# Shaping a minibinder for a Hyphomicrobium heme-binding protein

The target was a heme-binding protein from Hyphomicrobium, or possibly one domain of it. Its binding site combined a helical face, running from residue to residue along the surface, with a neighboring strand.

Target sequence: MSNLVKLATEKAARSEREAELLREDLLQKCTDALAVLGDNLAGYALVVWGKDGEMRTAYNAAQGPIGPALVPTLAADALNRHVAVMLAKKEDADAPG

The starting binder, 77 residues long: SKAAIVAELKRQIAIFADHAHLKPANDEIKIKADPDDDEVVVQRDFVVKADPSLRFRVRASKNLVTHELILDYKNLN

In silico complex, binder last:
């Protein structure tokens, strides 16, 4: 009991630290890109995902160099991986106990 | 125009579904494009071609003020 609680607390702290570091890295990369582009910024594309496989895509690139298919294609790749996990779990659930 | 935005969102969903190997679950496409709303939404339900028991709701939206386009999906099982 006490060892399991300690391990769970340490995992939660590491997960929170990792999420904070990732957030800071993303902000820094965005800051760097904005510093290069300044007033010349014309669009963006963002694809982020969570630990549970949920995905958020957002973009604004009406006249930019990114083709209209890039973001939905990236999202489809994520769904394909999510489906593969669901099918693997379904096979495990149907397997002889 | 909102009609052009609806067409754009339908295209985004179609590209997504084609690459994800989905087929429409039915003929229904839900569209929200109210005149007083800053957001246009298109939504359609799909099933996985390889296993039609797996259902997903695909939603694409565009904000008329920010011009942000969002595409996401939700597991319906």
């Amino acid at each position: 009991m006490s060892n399991l609680v300690k391990l769970a607390t340490e995992k939660a702290a590491r997960s929170e630290r990792e999420a904070e570091l990732l957030r800071e890295d993303l902000l820094q990369k965005c800051t760097d890109a904005l510093a290069v582009l300044g007033d010349n910024l014309a669009g963006y594309a963002l694809v982020v995902w969570g630990k549970d496989g949920e995905m958020r895509t957002a973009y604004n690139a009406a006249q930019g160099p990114i083709g209209p298919a890039l973001v939905p294609t990236l999202a489809a790749d994520a769904l394909n991986r999510h489906v593969a996990v669901m099918l693997a779990k379904k096979e495990d659930a149907d397997a002889p106990g | 125009s909102k009609a052009a935005i609806v067409a754009e969102l339908k295209r985004q969903i179609a590209i997504f579904a084609d690459h994800a190997h989905l087929k429409p679950a039915n003929d229904e496409i839900k569209i929200k494009a109210d005149p007083d709303d800053d957001e246009v939404v298109v939504q359609r339900d799909f099933v996985v071609k390889a296993d039609p028991s797996l259902r997903f709701r695909v939603r694409a939206s565009k904000n008329l003020v920010t011009h942000e386009l969002i595409l996401d999906y939700k597991n319906l099982n």

The binder's first helix and nearby strands covered the target's helical face, P68 to K90, while its fifth strand paired with the target strand spanning G53 to N60. All structures and outcomes here are computational predictions, and none was measured in an assay. In each round, a script made substitutions in the best binder so far, called the parent sequence.

## The loops and the paired strand

Round 1 changed A to M at position 20, H to E at 21 and D to P at 51. A20 had rested on target A76, H21 had grazed target N80, and D51 had touched target L87 and formed a salt bridge with K90. The substitutions rendered the binder far less potent in the prediction. No reliable pose emerged, so crowding at position 20 and the missing salt bridge were only possible explanations.

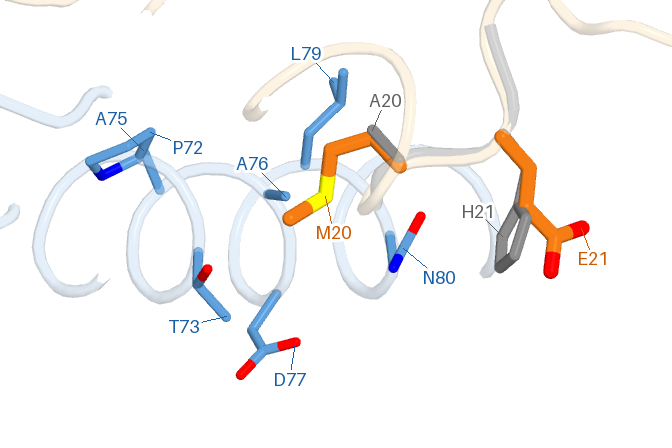
A to M at 20 and H to E at 21, overlaid on the parent pose near target A76 and N80, with old side chains gray, new ones orange and target residues blue. The close-ups each come from a single predicted structure, whose polar contacts are dashed; the text goes by what most predictions agree on, which may be fewer bonds.

Round 2 changed I to Q at position 70, which had leaned on target A58. Under this substitution the modelled interface became stronger, and the variant became the parent sequence. Q70 only brushed target T57, A58 and Y59, while binder Q12 gained contact with Y59 and binder L71 lost a backbone hydrogen bond. These contacts did not clearly explain the gain.

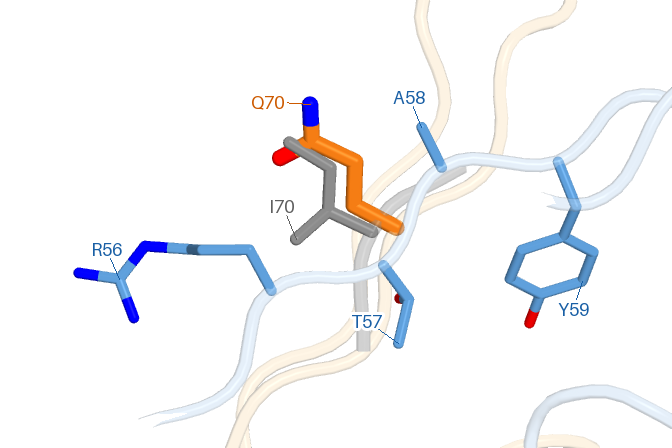
I to Q at 70, beside target T57, A58 and Y59.

## Along the target's helical face

Round 3 changed H to T at position 21, L to M at 54 and F to W at 56. H21 had grazed target N80, L54 had covered target M86 and L87, and F56 had met target L79 and V83. The variant was predicted to bind more strongly, and all three substitutions were carried forward. T21 hydrogen-bonded to target N80 and touched V83, M54 kept the same partners, and W56 reached target G53, L79 and H82. The new bond and broader ring may both have helped, but neither was tested alone.

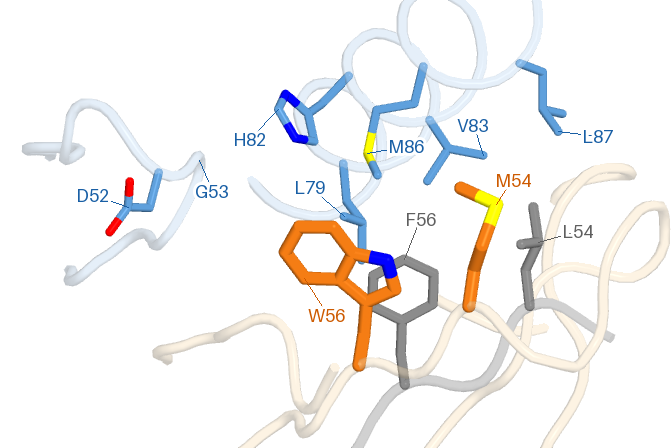
F to W at 56 and L to M at 54, near target G53, L79, H82, M86 and L87.

Round 4 changed F to I at position 16, a helix residue lying against target A75, A76 and L79. With this substitution, the predicted association deteriorated. I16 kept both alanines but no longer reached L79, suggesting that the patch needed the span of the aromatic ring.

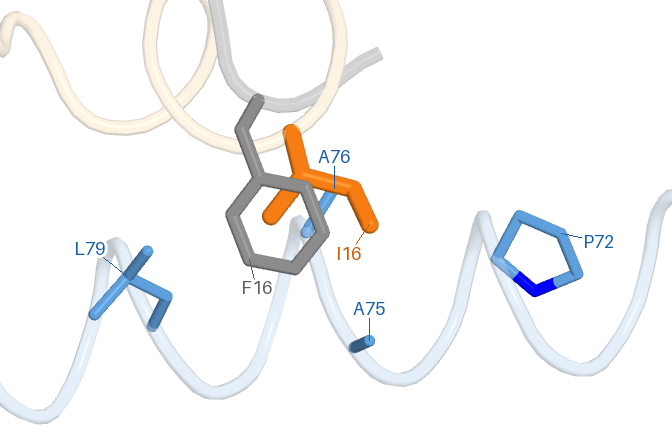
F to I at 16, facing target A75, A76 and L79.

Round 5 changed H to R at position 19, where the helix touched target D77 and N80. Afterward, the modelled binder held on far more loosely than the parent sequence. R19 formed a salt bridge with D77, but binder T21 lost its hydrogen bond to target N80 and its contact with V83. In this setting, those losses may have outweighed an attractive charge pair.

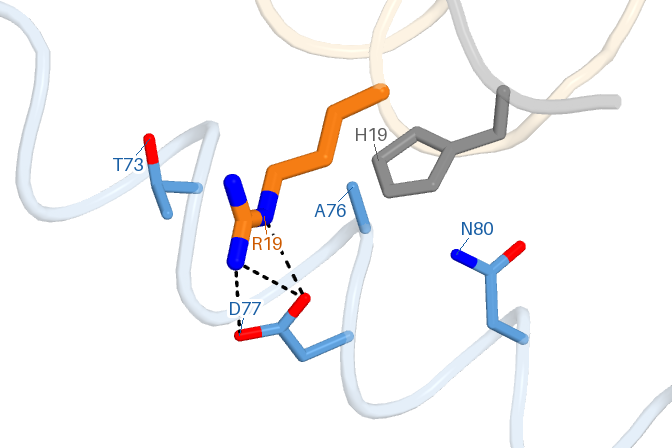
H to R at 19, near target T73, A76, D77 and N80.

Round 6 changed E to P at position 8, D to S at 51 and Q to L at 70. E8 had skimmed target P68, D51 had paired with target K90, and Q70 had rested on target A58. The combination made the binder far less potent in the prediction. P8 had no steady contact, S51 lost the salt bridge, and L70 still met A58. Proline, which lacks a backbone hydrogen-bond donor, may also have disturbed the helix.

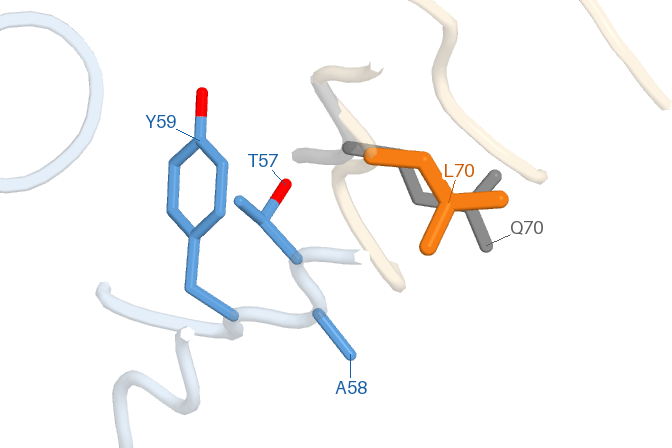
Q to L at 70, alongside target T57, A58 and Y59.

## Where strand meets helix

Round 7 changed A to K at position 50, L to N at 69 and L to A at 71. A50, in a loop, had touched target L87. L69 and L71 had made backbone hydrogen bonds to target Y59 and T57 while covering Y59 and P72. The computed interface became far weaker, with no dependable pose. Removing two leucines plausibly stripped hydrophobic support from the paired strands.

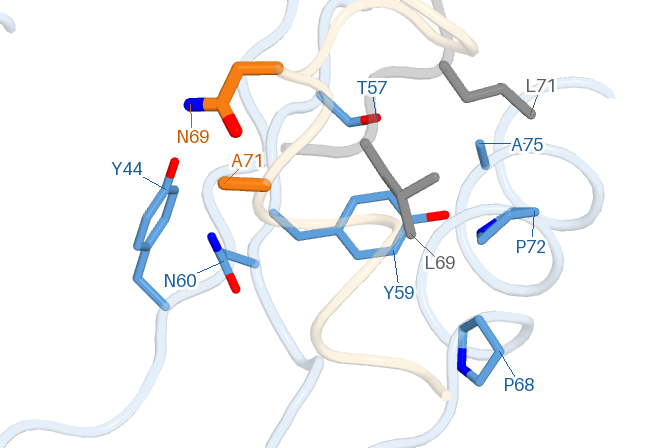
L to A at 71 and L to N at 69, overlaid on the parent pose near target T57, Y59 and P72.

Round 8 changed I to Q at position 15, D to Y at 51 and L to E at 69. I15 had lightly touched the target helix around P72, D51 had paired with target K90, and L69 had lain against target Y59. The variant was predicted to bind far less strongly and could not be placed with confidence. Putting a charge against Y59 may have been costly, as may losing the salt bridge.

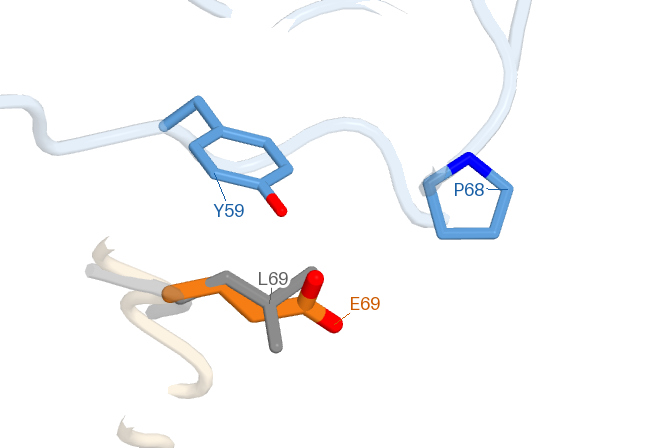
L to E at 69, overlaid on the parent pose near target Y59 and P68.

Round 9 changed Y to F at position 73. This fifth-strand tyrosine had contacted target E54, M55, A75 and L79, and hydrogen-bonded to the L79 backbone. With the substitution, the modelled association deteriorated. F73 kept its backbone pairing with M55 and most of the packing, so the missing hydroxyl bond was the likely cost.

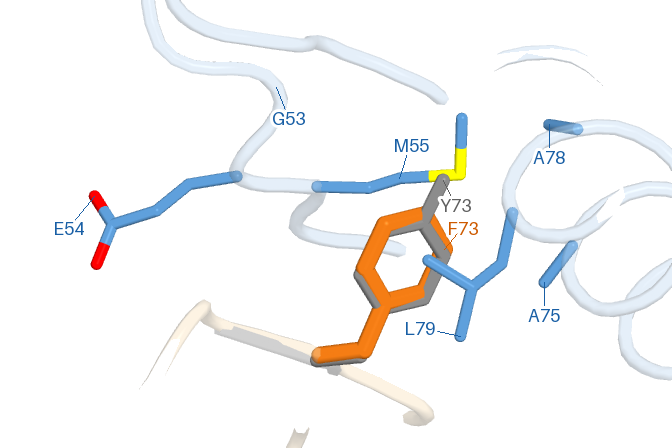
Y to F at 73, among target M55, A75, A78 and L79.

Round 10 changed I to M at position 15, M to I at 54 and L to V at 69. I15 had skimmed the target helix, M54 had covered target M86 and L87, and L69 had met target Y59. Afterward, the binder was predicted to hold on more loosely. M15 reached target P72 and T73, and V69 kept its contacts, but I54 lost L87 and binder T21 lost its bond to target N80. The shorter, branched side chains may have filled the interface less well.

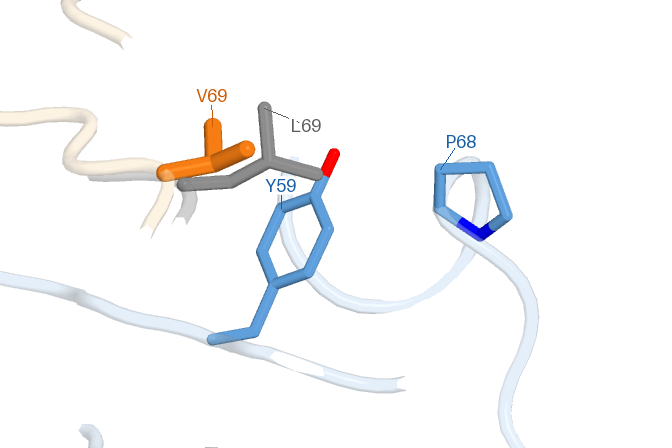
L to V at 69, beside target Y59 and P68.

Round 11 changed Q to T at position 12, W to V at 56 and Y to I at 73. Q12 had touched target P72, while both aromatic residues had bridged the target's strand and helix. The substitutions rendered the modelled binder far less potent. T12 still met P72, but V56 had no lasting contact and I73 retained only target M55. The smaller side chains probably could not span the gap.

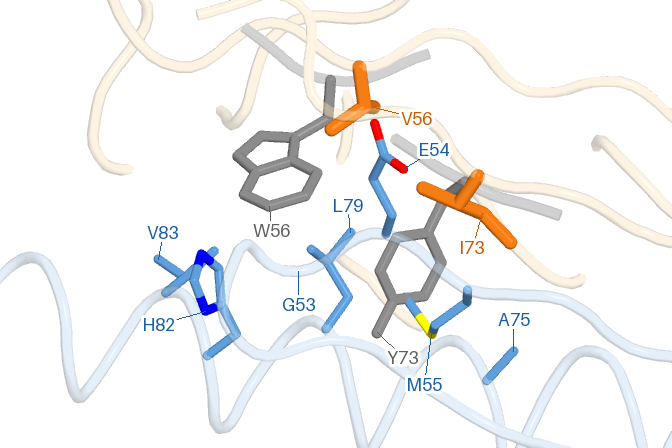
Y to I at 73 and W to V at 56, near target G53, M55, L79 and H82.

Round 12 changed L to N at position 22, W to Y at 56 and D to V at 72. L22 and W56 had shared target L79, and D72 had formed a salt bridge with target R56 and a hydrogen bond to the T57 backbone. The predicted interface became far weaker. No trustworthy pose was available, though thinner cover over L79 and the missing charge were plausible causes.

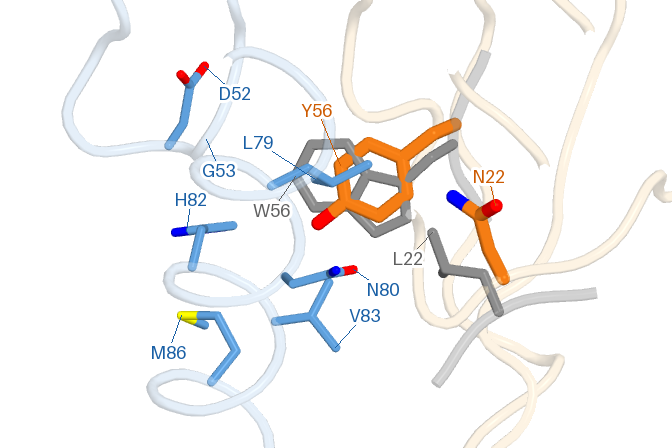
W to Y at 56 and L to N at 22, near target G53, L79 and H82.

Round 13 changed E to F at position 8, L to V at 22 and D to F at 72. The old residues had, respectively, grazed target P68, covered L79 and paired with R56. In the prediction, this variant seemed to bind less strongly than the parent sequence. F8 settled on P68 and F72 on target E54, while V22 scarcely reached L79. The added rings apparently did not repay the lost packing and salt bridge.

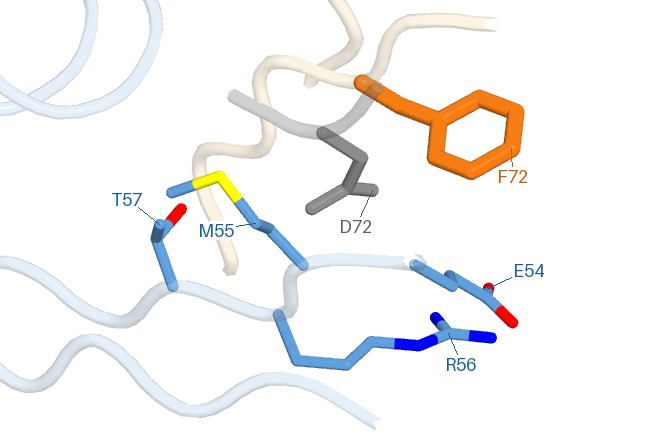
D to F at 72, beside target E54, R56 and T57.

## The fifth strand and its neighbors

Round 14 changed Q to M at position 70, L to R at 71 and D to Y at 72. These residues had lined target R56, T57 and A58, with L71 also touching target P72. The computed association deteriorated sharply, leaving no reliable pose. Arginine may have fitted poorly into the leucine's nonpolar space, though its effect was not isolated.

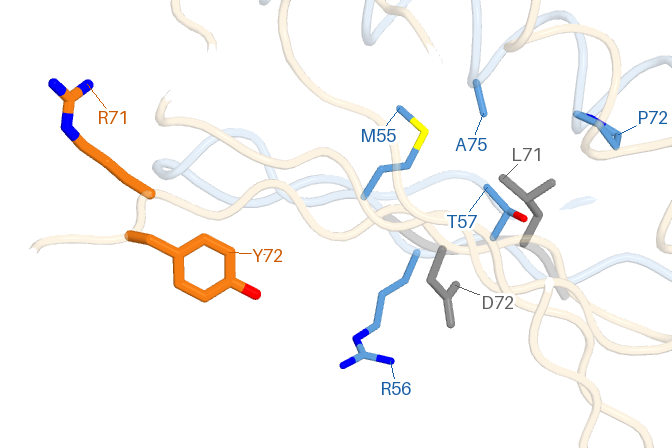
L to R at 71 and D to Y at 72, overlaid on the parent pose near target R56, T57 and P72.

Round 15 changed L to T at position 69, L to F at 71 and Y to F at 73. Their side chains had contacted target Y59, P72 and the patch around M55 and L79, respectively. Afterward, the modelled binder held on far more loosely. Backbone pairing survived and F71 gained Y59, but the hydroxyl bond to L79 disappeared, as did binder D72's bond to target T57. These modest changes did not fully explain so large a drop.

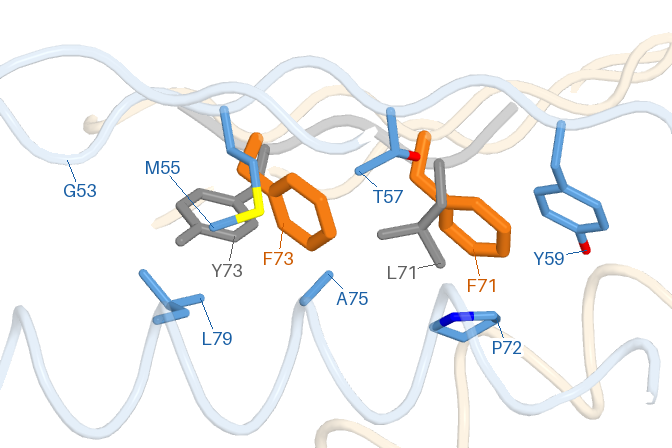
Y to F at 73 and L to F at 71, near target M55, Y59, P72 and L79.

Round 16 changed L to M at position 69, against target Y59. This left the binder's predicted potency about the same, and the parent sequence was retained. M69 preserved both the backbone bond and the packing, suggesting that another long, nonpolar side chain could do the same job.

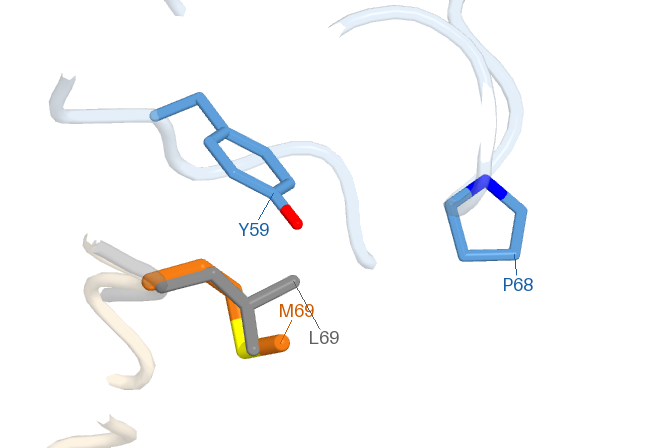
L to M at 69, beside target Y59 and P68.

Round 17 changed H to R at position 19, Y to F at 73 and K to Y at 74. H19 had touched target D77 and N80, Y73 had bridged target M55 and L79, and K74 had grazed target E54. Under these substitutions the predicted interface became stronger, and all three entered the parent sequence. R19 formed a salt bridge with D77, F73 covered target M55 and A75, and Y74 lay against target R56, which lost its salt bridge to binder D72.

R19 and F73 had each fared worse alone, so the gain probably depended on Y74 or on the combination. Unlike in round 5, binder T21 also kept its hydrogen bond to target N80 and added another through its backbone.

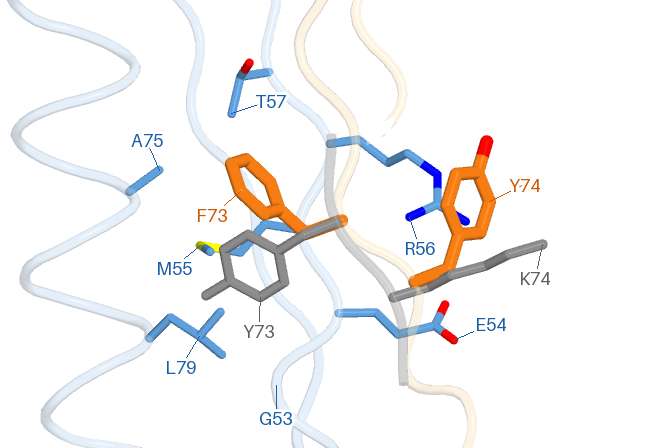
Y to F at 73 and K to Y at 74, near target M55, R56 and A75.

Round 18 changed R to Y at position 19, Q to L at 70 and Y to W at 74. R19 had paired with target D77, Q70 had brushed target T57 and A58, and Y74 had covered target R56. The variant was predicted to bind far less strongly and had no dependable pose. Losing the salt bridge may have contributed, but the three effects could not be separated.

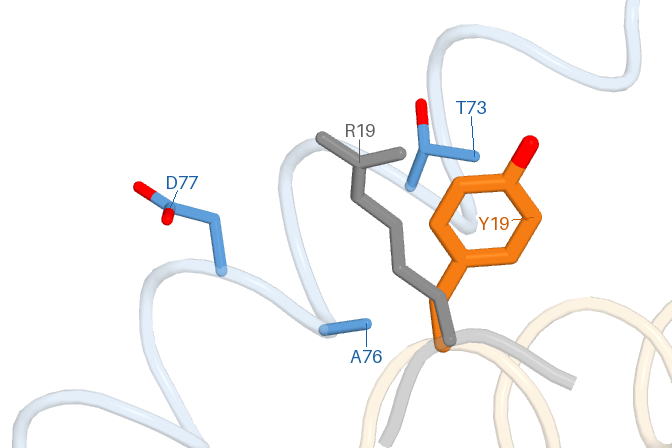
R to Y at 19, overlaid on the parent pose near target T73, A76 and D77.

## The whole interface

The best design came from round 17. It carried R19, T21, M54, W56, Q70, F73 and Y74, had a confidently modelled interface, and was predicted to bind far better than the starting binder.

Final sequence: SKAAIVAELKRQIAIFADRATLKPANDEIKIKADPDDDEVVVQRDFVVKADPSMRWRVRASKNLVTHELQLDFYNLN

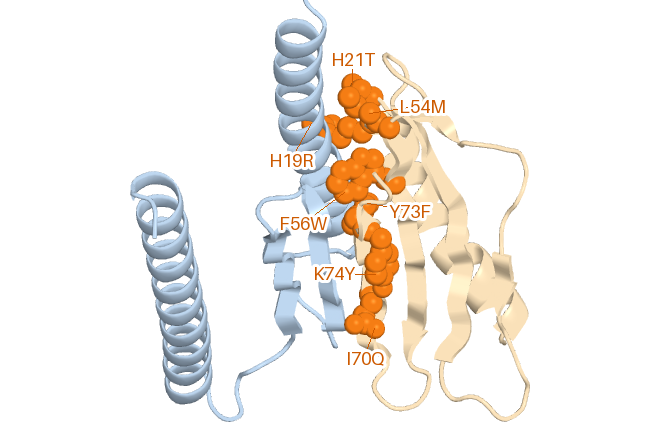
The final complex, with the target pale blue, the binder pale orange and side chains that differ from the start as orange spheres.

The predictions favored a binder strand whose positions 69, 71 and 73 paired with the backbone of target Y59, T57 and M55. Leucine or methionine suited 69, leucine suited 71, and an aromatic ring suited 73. Glutamine beat isoleucine at 70, and the best design flanked target R56 with D72 and Y74.

On the helical face, the predictions favored large hydrophobic side chains, with binder F16, L22 and W56 around target L79 and binder M54 over target M86 and L87. Polar contacts completed the interface: binder T21 with target N80, binder D51 with target K90, and binder R19 with target D77, although that arginine was favored only alongside F73 and Y74.

The changes to avoid, mostly judged from combined substitutions, were shrinking the hydrophobic anchors, placing charges at 69 or 71, replacing the aspartates at 51 or 72, and putting proline in the first helix.